# Mutating a nanobody against a Pedobacter histidine phosphotransferase

The nanobody covers a mostly helical surface of a histidine phosphotransferase from Pedobacter. Methionine, leucine, valine and aromatic side chains form a hydrophobic patch there, bordered by polar and charged residues.

Target sequence: MQDKHDNHPLDLSYLTEMVGHNPEFLVEVFDTFLKQTPIYLAELDQALSIENWAKVANCAHRIKPTFSYLGRTDVRDFVQTIEDNARNEIEVEDIPVYVEQLKVLVNVIYKQLEVAKREIVSG

Starting nanobody: DVQLVESGGGLVQPGGSLRLSCAASGFTLDDYVMGWFRQAPGKEREFIGAIFPIGDLTYYADSEQGRFTISRDNSKNTLYLQMNSLRPEDTAVYYCAKDAEEGGRRIWRGDGDYWGQGTLVTVSS

Folding the sequences together gives this model.
Amino acid sequence: MQDKHDNHPLDLSYLTEMVGHNPEFLVEVFDTFLKQTPIYLAELDQALSIENWAKVANCAHRIKPTFSYLGRTDVRDFVQTIEDNARNEIEVEDIPVYVEQLKVLVNVIYKQLEVAKREIVSG
Amino acid sequence: DVQLVESGGGLVQPGGSLRLSCAASGFTLDDYVMGWFRQAPGKEREFIGAIFPIGDLTYYADSEQGRFTISRDNSKNTLYLQMNSLRPEDTAVYYCAKDAEEGGRRIWRGDGDYWGQGTLVTVSS
């Protein structure tokens, strides 16, 4: 695991600098991440189970930009490693461990998004 | 090489509609935030709206007031801007733009990394 206690805050400055303090749009981004990311991770798990490394790479590729928009470039870079290793079939025996680490990080992000969403709706 | 080619501009009457296209090559369009901008004569380039790789969510500048719709067709690697209820104030050169790779902390304020040549829209009777 990259960090046992993930304390990295979200950084919404990319989104807020583009859209301002637009609570409806921010909530749409959060809800879309919360809805789609589990689907992509499930597809990634399926691809892992049959060792379809090209599909693992494609799944990692699809989720990667979302972490940048939430200010988690550390997670984005970690997903880039998964994508590159799967695409090039390098050290593929380590990918399942990396994916489990990613799921732990993503679960923290889900909670952060739920808190952020509540703060936006309450404010 | 990354290329963006806008088309579909022309002369249109007030109240009319146009659909602009932006054909992309050298990259996969749905991996990036894509935006539409316009520049009227003597004015600064103005942000119209963007489409995000997250669920194809769209965001529009308040000045649009719901008249414009951004969409994309990934099978054609093409971005669209549907413009309805056109007004003379909409006369401008329209540009599509690709945001920086990964979306980073780069901000879309007319400074997209790659721009097309633009397509002229003239709204006049």

Numbering is sequential along each chain and follows no antibody scheme. The binder's CDR2 loop lies across the patch, while CDR1 and CDR3 contribute hydrogen bonds and further packing. All structures and outcomes are computed rather than measured, so read every effect on binding as a prediction.

Each step mutates the best design so far, called the reference, and is compared with it. The starting nanobody is the first reference.

## Step 1: F52H

Q: What is F52H predicted to do to the interaction with the target?

A: It loosens the modeled interaction greatly. Phe52, in the binder's CDR2, rests against target Leu15, Met18 and Phe25, whereas the histidine variant has no reliable placement. A more polar ring probably suits these oily neighbors poorly. The reference stays.

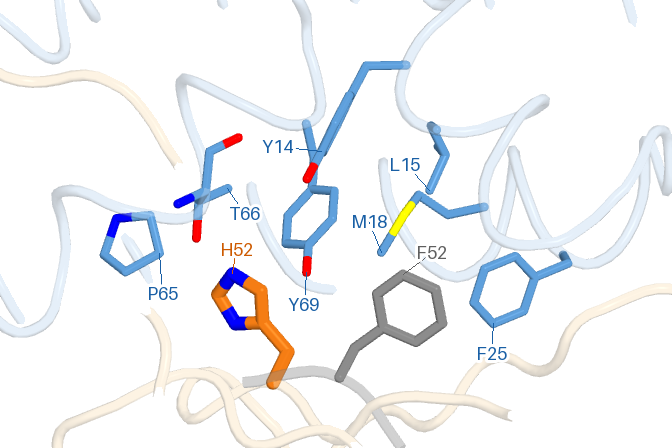
F52H near target Leu15, Met18 and Phe25, with the old side chain gray, the new one orange and target residues blue. Dashes in these pictures mark polar contacts in a single prediction; the text follows the consensus of the predictions, so the two can differ.

## Step 2: V33W

Q: Does the V33W variant lose predicted affinity for the target?

A: Yes, a great deal of predicted affinity is lost. The binder's Val33, in CDR1, sits against target Tyr69. With tryptophan the complex cannot be modeled confidently, which suggests that the large indole lacks room. Valine is retained.

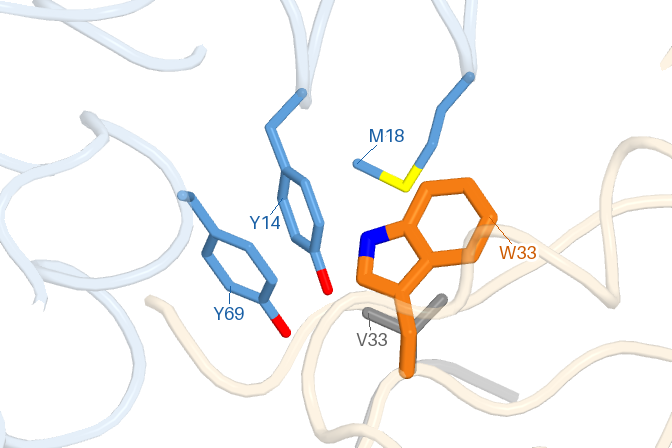
V33W with target Tyr14, Met18 and Tyr69.

## Step 3: F52Q and G103W

Q: Do F52Q and G103W leave the binder's computed affinity intact?

A: No, computed affinity drops sharply. Glutamine replaces the binder ring that meets target Leu15, Met18 and Phe25, and tryptophan replaces a CDR3 glycine that grazes target Tyr14. No dependable pose results. Polarity at position 52 may again be costly, but the two effects cannot be separated. Neither mutation is kept.

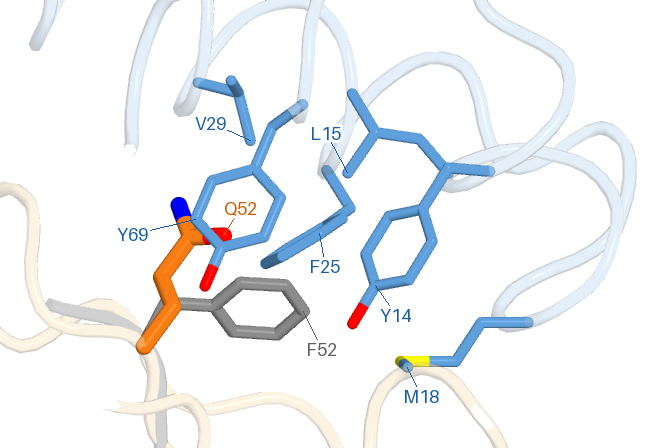
F52Q, with the variant laid onto the earlier pose, near target Leu15, Met18 and Phe25.

## Step 4: F52M, L57I and G103N

Q: Would F52M, L57I and G103N be expected to compromise the binder's hold?

A: Unlikely; the predicted hold stays about the same. Binder Met52 still meets target Leu15 and Phe25, trading Met18 for Tyr69. In CDR2, Ile57 keeps leucine's contacts with target Glu28 and Val29 and adds Phe25 and Thr32, while binder Asn103 finds no lasting partner. A flexible hydrophobic chain apparently can stand in for the ring in this combination. With no clear gain, the reference stands.

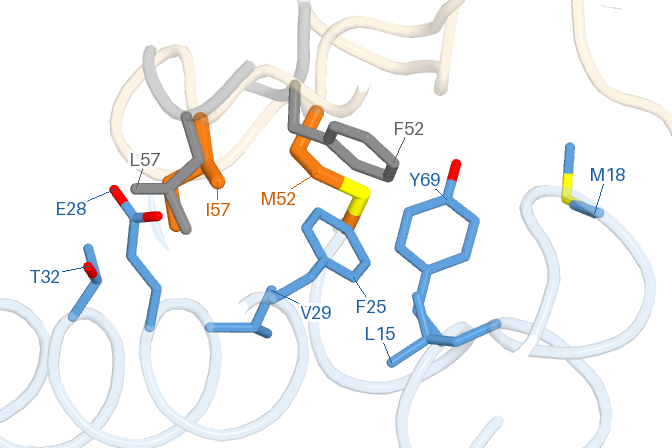
L57I and F52M with target Leu15, Phe25, Glu28, Val29 and Tyr69.

## Step 5: V33Y, E102W and G104L

Q: What do V33Y, E102W and G104L do to the modeled interaction?

A: They are predicted to loosen it severely. In the reference, binder Val33 touches target Tyr69, CDR3 Glu102 forms a salt bridge with target Arg76, and binder Gly104 brushes target Tyr14. The variant has no trustworthy pose. Added bulk at any of these sites, or the lost charge, could be responsible. All three are discarded.

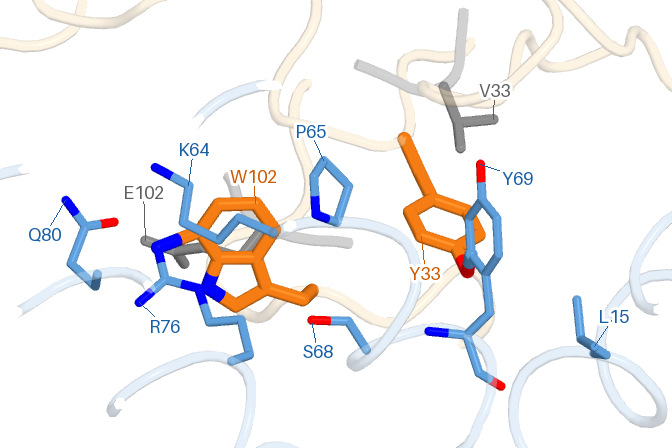
E102W and V33Y with target Lys64, Pro65, Tyr69 and Arg76.

## Step 6: F52W

Q: Is the F52W variant expected to lose affinity?

A: Yes, predicted affinity is lost. Binder Trp52 meets target Val29, Thr66 and Tyr69 in place of Leu15, Met18 and Phe25. Binder Ile54 shifts from target Thr32 to Gln36 and Tyr40, and hydrogen bonds to target Val19 and Tyr14 disappear, although a salt bridge to target Glu17 forms. The larger ring seems to disturb the seating of CDR2, and it is not adopted.

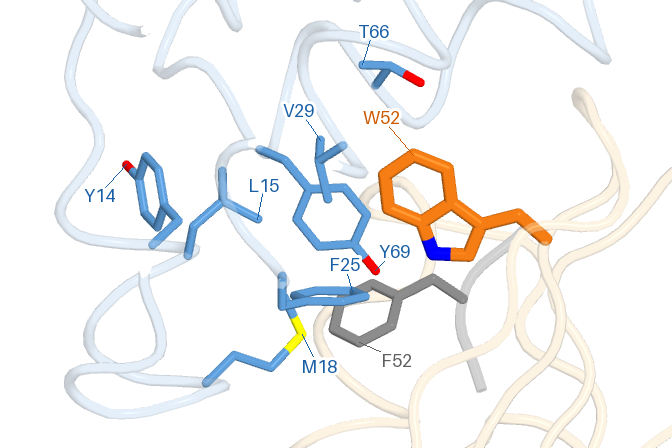
F52W among target Leu15, Met18, Phe25, Val29, Thr66 and Tyr69.

## Step 7: G110D

Q: Does G110D leave predicted affinity intact?

A: Yes, predicted affinity is essentially intact. Neither glycine nor aspartate at this CDR3 position stays in contact with the target, so the new charge probably has little to act on. The reference is unchanged.

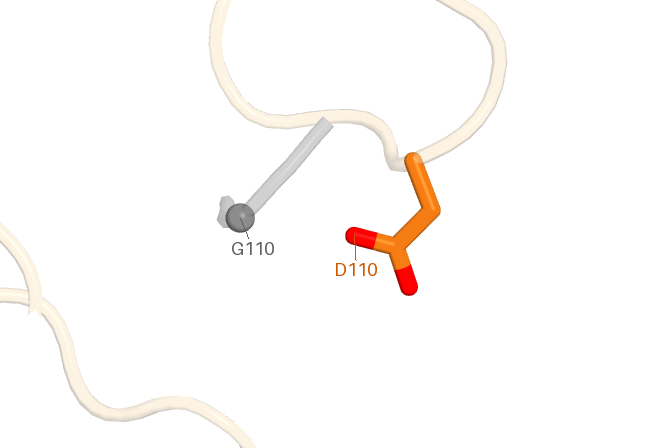
G110D, with the old binder laid onto the new pose and no target residue close enough to draw.

## Step 8: I54Y

Q: Would I54Y likely compromise the binder's modeled hold?

A: Unlikely; the modeled hold is much the same. Binder Ile54, in CDR2, lies against target Thr32 and Thr66. Tyrosine keeps both, reaches target Gln36, Tyr40, Arg62 and Ile63, and hydrogen-bonds to Thr37. The cost of stripping water from polar groups may offset the wider contact. Isoleucine remains.

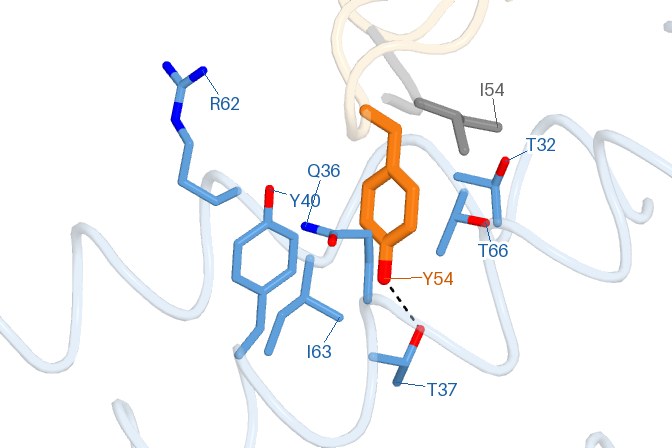
I54Y with target Thr32, Gln36, Thr37, Tyr40 and Thr66.

## Step 9: L57W

Q: What is L57W expected to do to the interaction?

A: It loosens the predicted interaction drastically. Binder Leu57 fits against target Glu28 and Val29, but the tryptophan variant cannot be placed with confidence. Since isoleucine is tolerated in step 4, excess size against this helix is a plausible cause. Leucine stays.

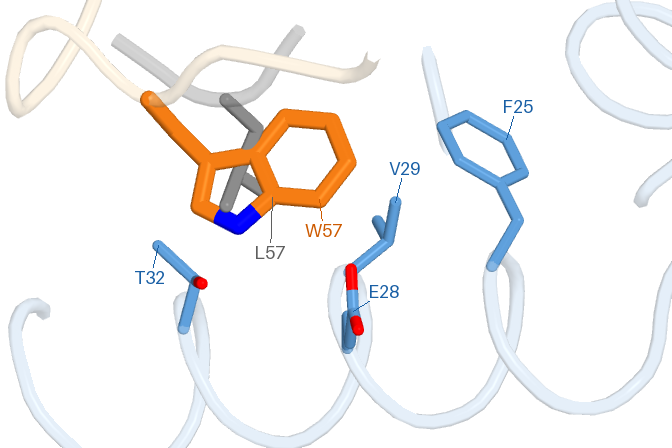
L57W beside target Phe25, Glu28, Val29 and Thr32.

## Step 10: Y59R and E102D

Q: Does the variant with Y59R and E102D lose computed affinity?

A: Yes, computed affinity falls. In CDR2, Arg59 still touches target Val19 and Phe25 and adds Asn22, but lacks tyrosine's hydrogen bond to the Val19 backbone. The binder's shorter Asp102 scarcely reaches target Arg76, and binder Glu101 takes over that salt bridge. Either mutation could explain the loss, and both are dropped.

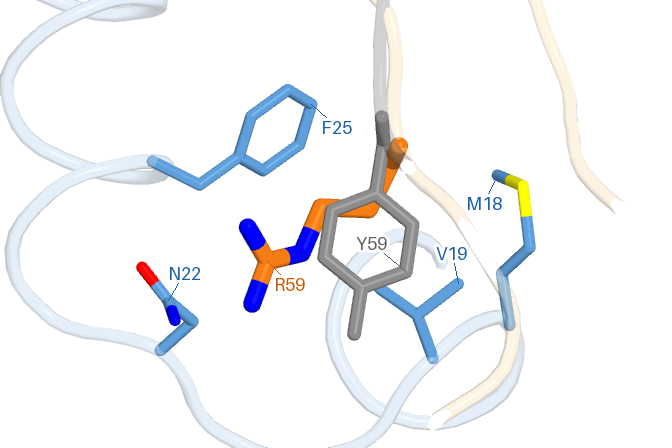
Y59R with target Met18, Val19, Asn22 and Phe25.

## Step 11: R105H and R109N

Q: Do R105H and R109N leave modeled affinity intact?

A: Yes, modeled affinity is about the same. In CDR3, His105 skims target Tyr14 just as arginine does, while Asn109 gives up a hydrogen bond to the backbone of target Glu17. Neither arginine appears essential in this setting, but without a gain the reference keeps both.

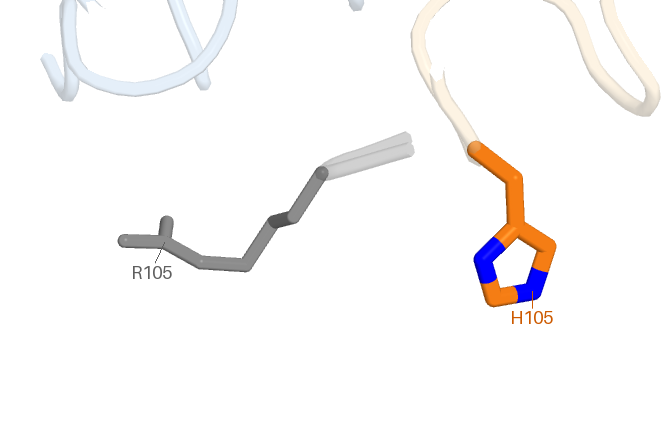
R105H, with the old binder overlaid on the new pose and no target residue within drawing range.

## Step 12: E101I

Q: Would E101I be expected to compromise the binder's hold?

A: Unlikely; the predicted hold tightens. Glu101 in CDR3 has no stable target partner, whereas isoleucine nestles against target Tyr14, Ser68 and Tyr69. A branched hydrocarbon probably complements those rings better than a carboxylate does. The hydrogen bond to target His61 also passes from binder Asp31 to Asp30. This variant becomes the reference.

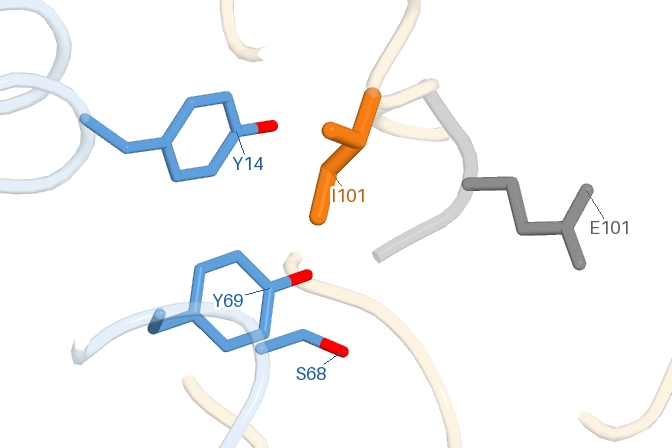
E101I by target Tyr14, Ser68 and Tyr69, with the old binder laid onto the new pose.

## Step 13: V33D, F52L and P53V

Q: What do V33D, F52L and P53V do to the predicted interaction?

A: They tighten the predicted interaction. Binder Asp33 stays against target Tyr69 and replaces valine's backbone hydrogen bond with side-chain bonds to target Tyr14 and Tyr69. Binder Leu52 keeps target Met18 and Phe25 while exchanging Leu15 for Tyr69. Next to it, Val53 retains proline's contact with target Pro65 and swaps packing against Tyr69 for a backbone hydrogen bond.

Tyrosine hydroxyls are good partners for a carboxylate, and valine has a backbone NH that proline lacks. Either feature may help, though no single mutation can be credited. All three join E101I in the reference.

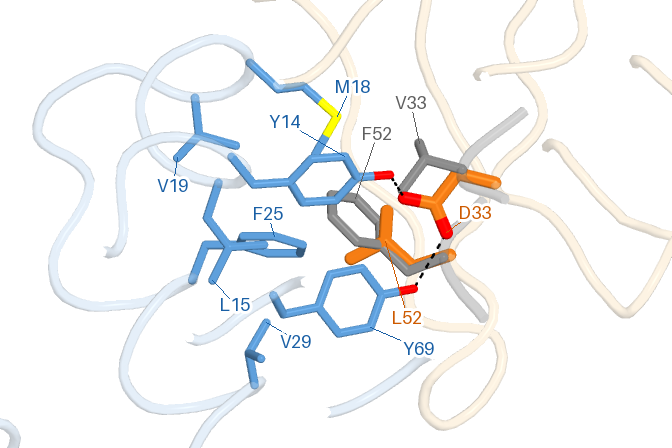
F52L and V33D with target Tyr14, Met18, Phe25 and Tyr69.

## Step 14: I54L, Y59R and R105G

Q: Is the variant with I54L, Y59R and R105G predicted to lose affinity?

A: Yes, predicted affinity declines. Binder Leu54 loses isoleucine's contact with target Phe33 and its backbone hydrogen bond to Tyr69, and binder Arg59 loses target Met18. Target Tyr14 gains a hydrogen bond with the backbone of binder Gly105 but loses one with binder Asp99. A poorer CDR2 fit is plausible, although the cause is not isolated. The reference stands.

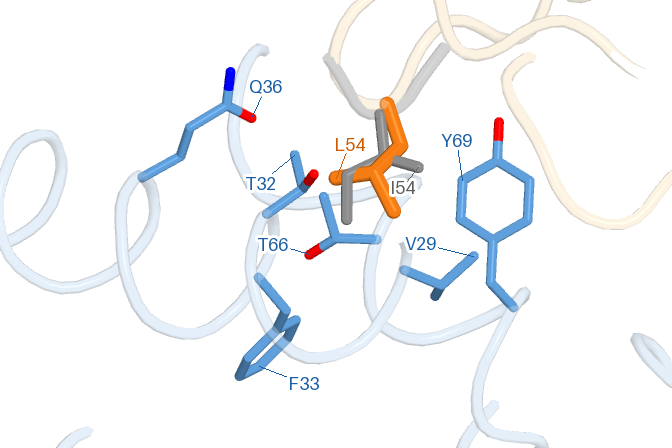
I54L with target Val29, Thr32, Phe33, Thr66 and Tyr69.

## Step 15: D33M, I54F and G55R

Q: Do D33M, I54F and G55R leave computed affinity intact?

A: No, computed affinity drops steeply. Binder Met33 touches target Met18 and Tyr69 but gives up aspartate's side-chain hydrogen bonds, and binder Phe54 loses target Val29, Thr32 and Phe33. Where glycine makes only glancing contact, binder Arg55 lies against target Thr32, Phe33 and Gln36 and hydrogen-bonds to Gln36, Thr37 and Thr66. These additions apparently fail to repay the losses, and the set is discarded.

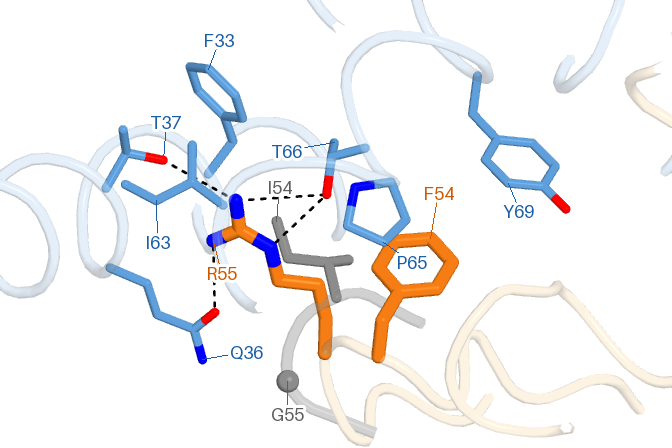
I54F and G55R near target Phe33, Gln36, Thr37 and Thr66, with the old binder laid onto the new pose.

## Step 16: R105V and R106K

Q: Would R105V and R106K likely compromise the modeled hold?

A: Yes, they are predicted to compromise it. In CDR3, Val105 turns a faint touch into packing against target Tyr14 and Glu17. However, binder Arg106 lies against target Tyr14 and Met18 and hydrogen-bonds to the Tyr14 backbone, and lysine sustains none of this. Losing the broad guanidinium group is the likelier cause, though it is not tested alone. Both arginines stay.

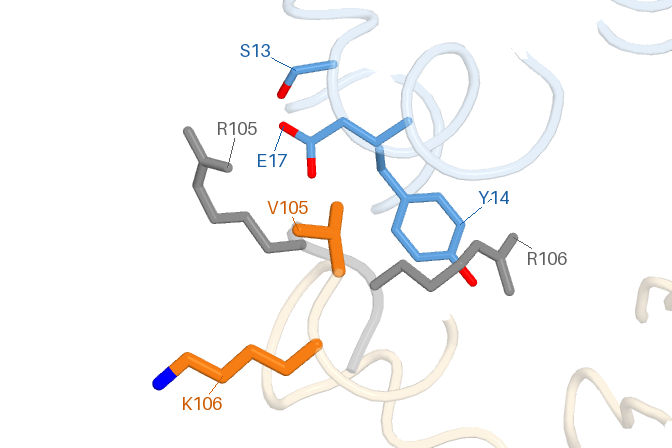
R106K and R105V near target Ser13, Tyr14 and Glu17, with the old binder overlaid on the new pose.

## Step 17: I54R

Q: What does I54R do to the computed interaction?

A: It loosens the computed interaction greatly. Binder Ile54 is tucked among target Val29, Thr32, Phe33, Thr66 and Tyr69, and arginine yields no convincing pose. Tyrosine is tolerated here in an earlier reference, so burying a charge seems a better explanation than size alone. Isoleucine is kept.

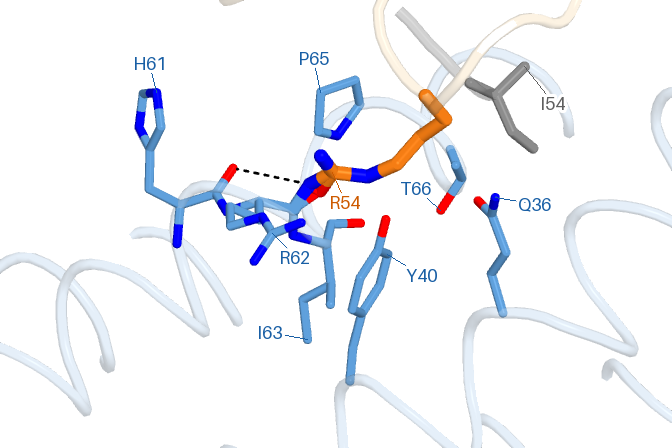
I54R with target Gln36, Tyr40, His61, Arg62 and Thr66.

## Step 18: T58V and I107P

Q: Does the variant with T58V and I107P lose predicted affinity?

A: No, it gains predicted affinity. Position 58 in CDR2 only grazes target Phe25 before and after, and position 107 in CDR3 has no lasting target contact in either form. Elsewhere, target Met18 gains binder Asp33 and Ala50 as neighbors and loses Tyr59. The mutated residues' own contacts do not explain the gain, though an effect on loop shape is possible. Both mutations are carried forward.

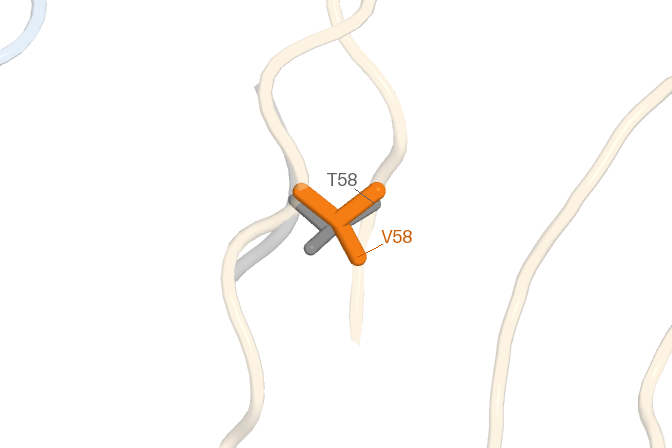
T58V, with no target residue near enough to be drawn.

## The resulting design

The best design overall is the step 18 variant, carrying V33D, F52L, P53V, T58V, E101I and I107P. It is predicted to bind far better than the starting nanobody, and its interface is modeled with confidence.

Final sequence: DVQLVESGGGLVQPGGSLRLSCAASGFTLDDYDMGWFRQAPGKEREFIGAILVIGDLVYYADSEQGRFTISRDNSKNTLYLQMNSLRPEDTAVYYCAKDAIEGGRRPWRGDGDYWGQGTLVTVSS

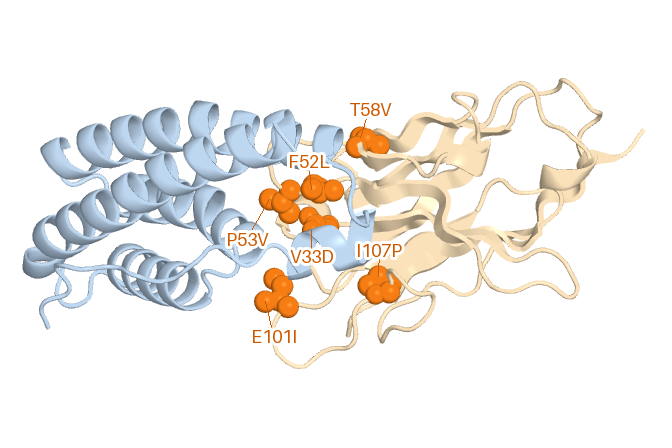
The whole final complex, with the target pale blue, the binder pale orange and side chains that differ from the start as orange spheres.

## What this target wants from a binder

The predictions favor a hydrophobic CDR2 of moderate bulk. Binder Leu52 covers target Met18, Phe25 and Tyr69, binder Ile54 fits among target Val29, Phe33 and Thr66, and binder Leu57 lies along target Phe25, Glu28 and Val29. Tyrosine appears preferable at binder position 59, against target Val19 and Phe25, although arginine is only tried there alongside other mutations.

Around target Tyr14 and Tyr69, the models favor hydrogen bonding from binder Asp33, Asp99, Arg106 and the backbone at positions 53 and 54. Nonpolar Ile101 is the only gain traced to a single mutation; Asp33, Leu52 and Val53 are supported as a group, as are Val58 and Pro107. At the rim, the final binder pairs Asp30 and Asp31 with target Arg62, Glu102 with target Arg76, and Arg106 and Arg109 with target Glu17.

The predictions disfavor polar side chains at binder position 52, tryptophan at 33, 52 or 57, and arginine at 54. They also caution against seeking extra contacts for their own sake, since a side chain can touch more of this target without improving predicted binding.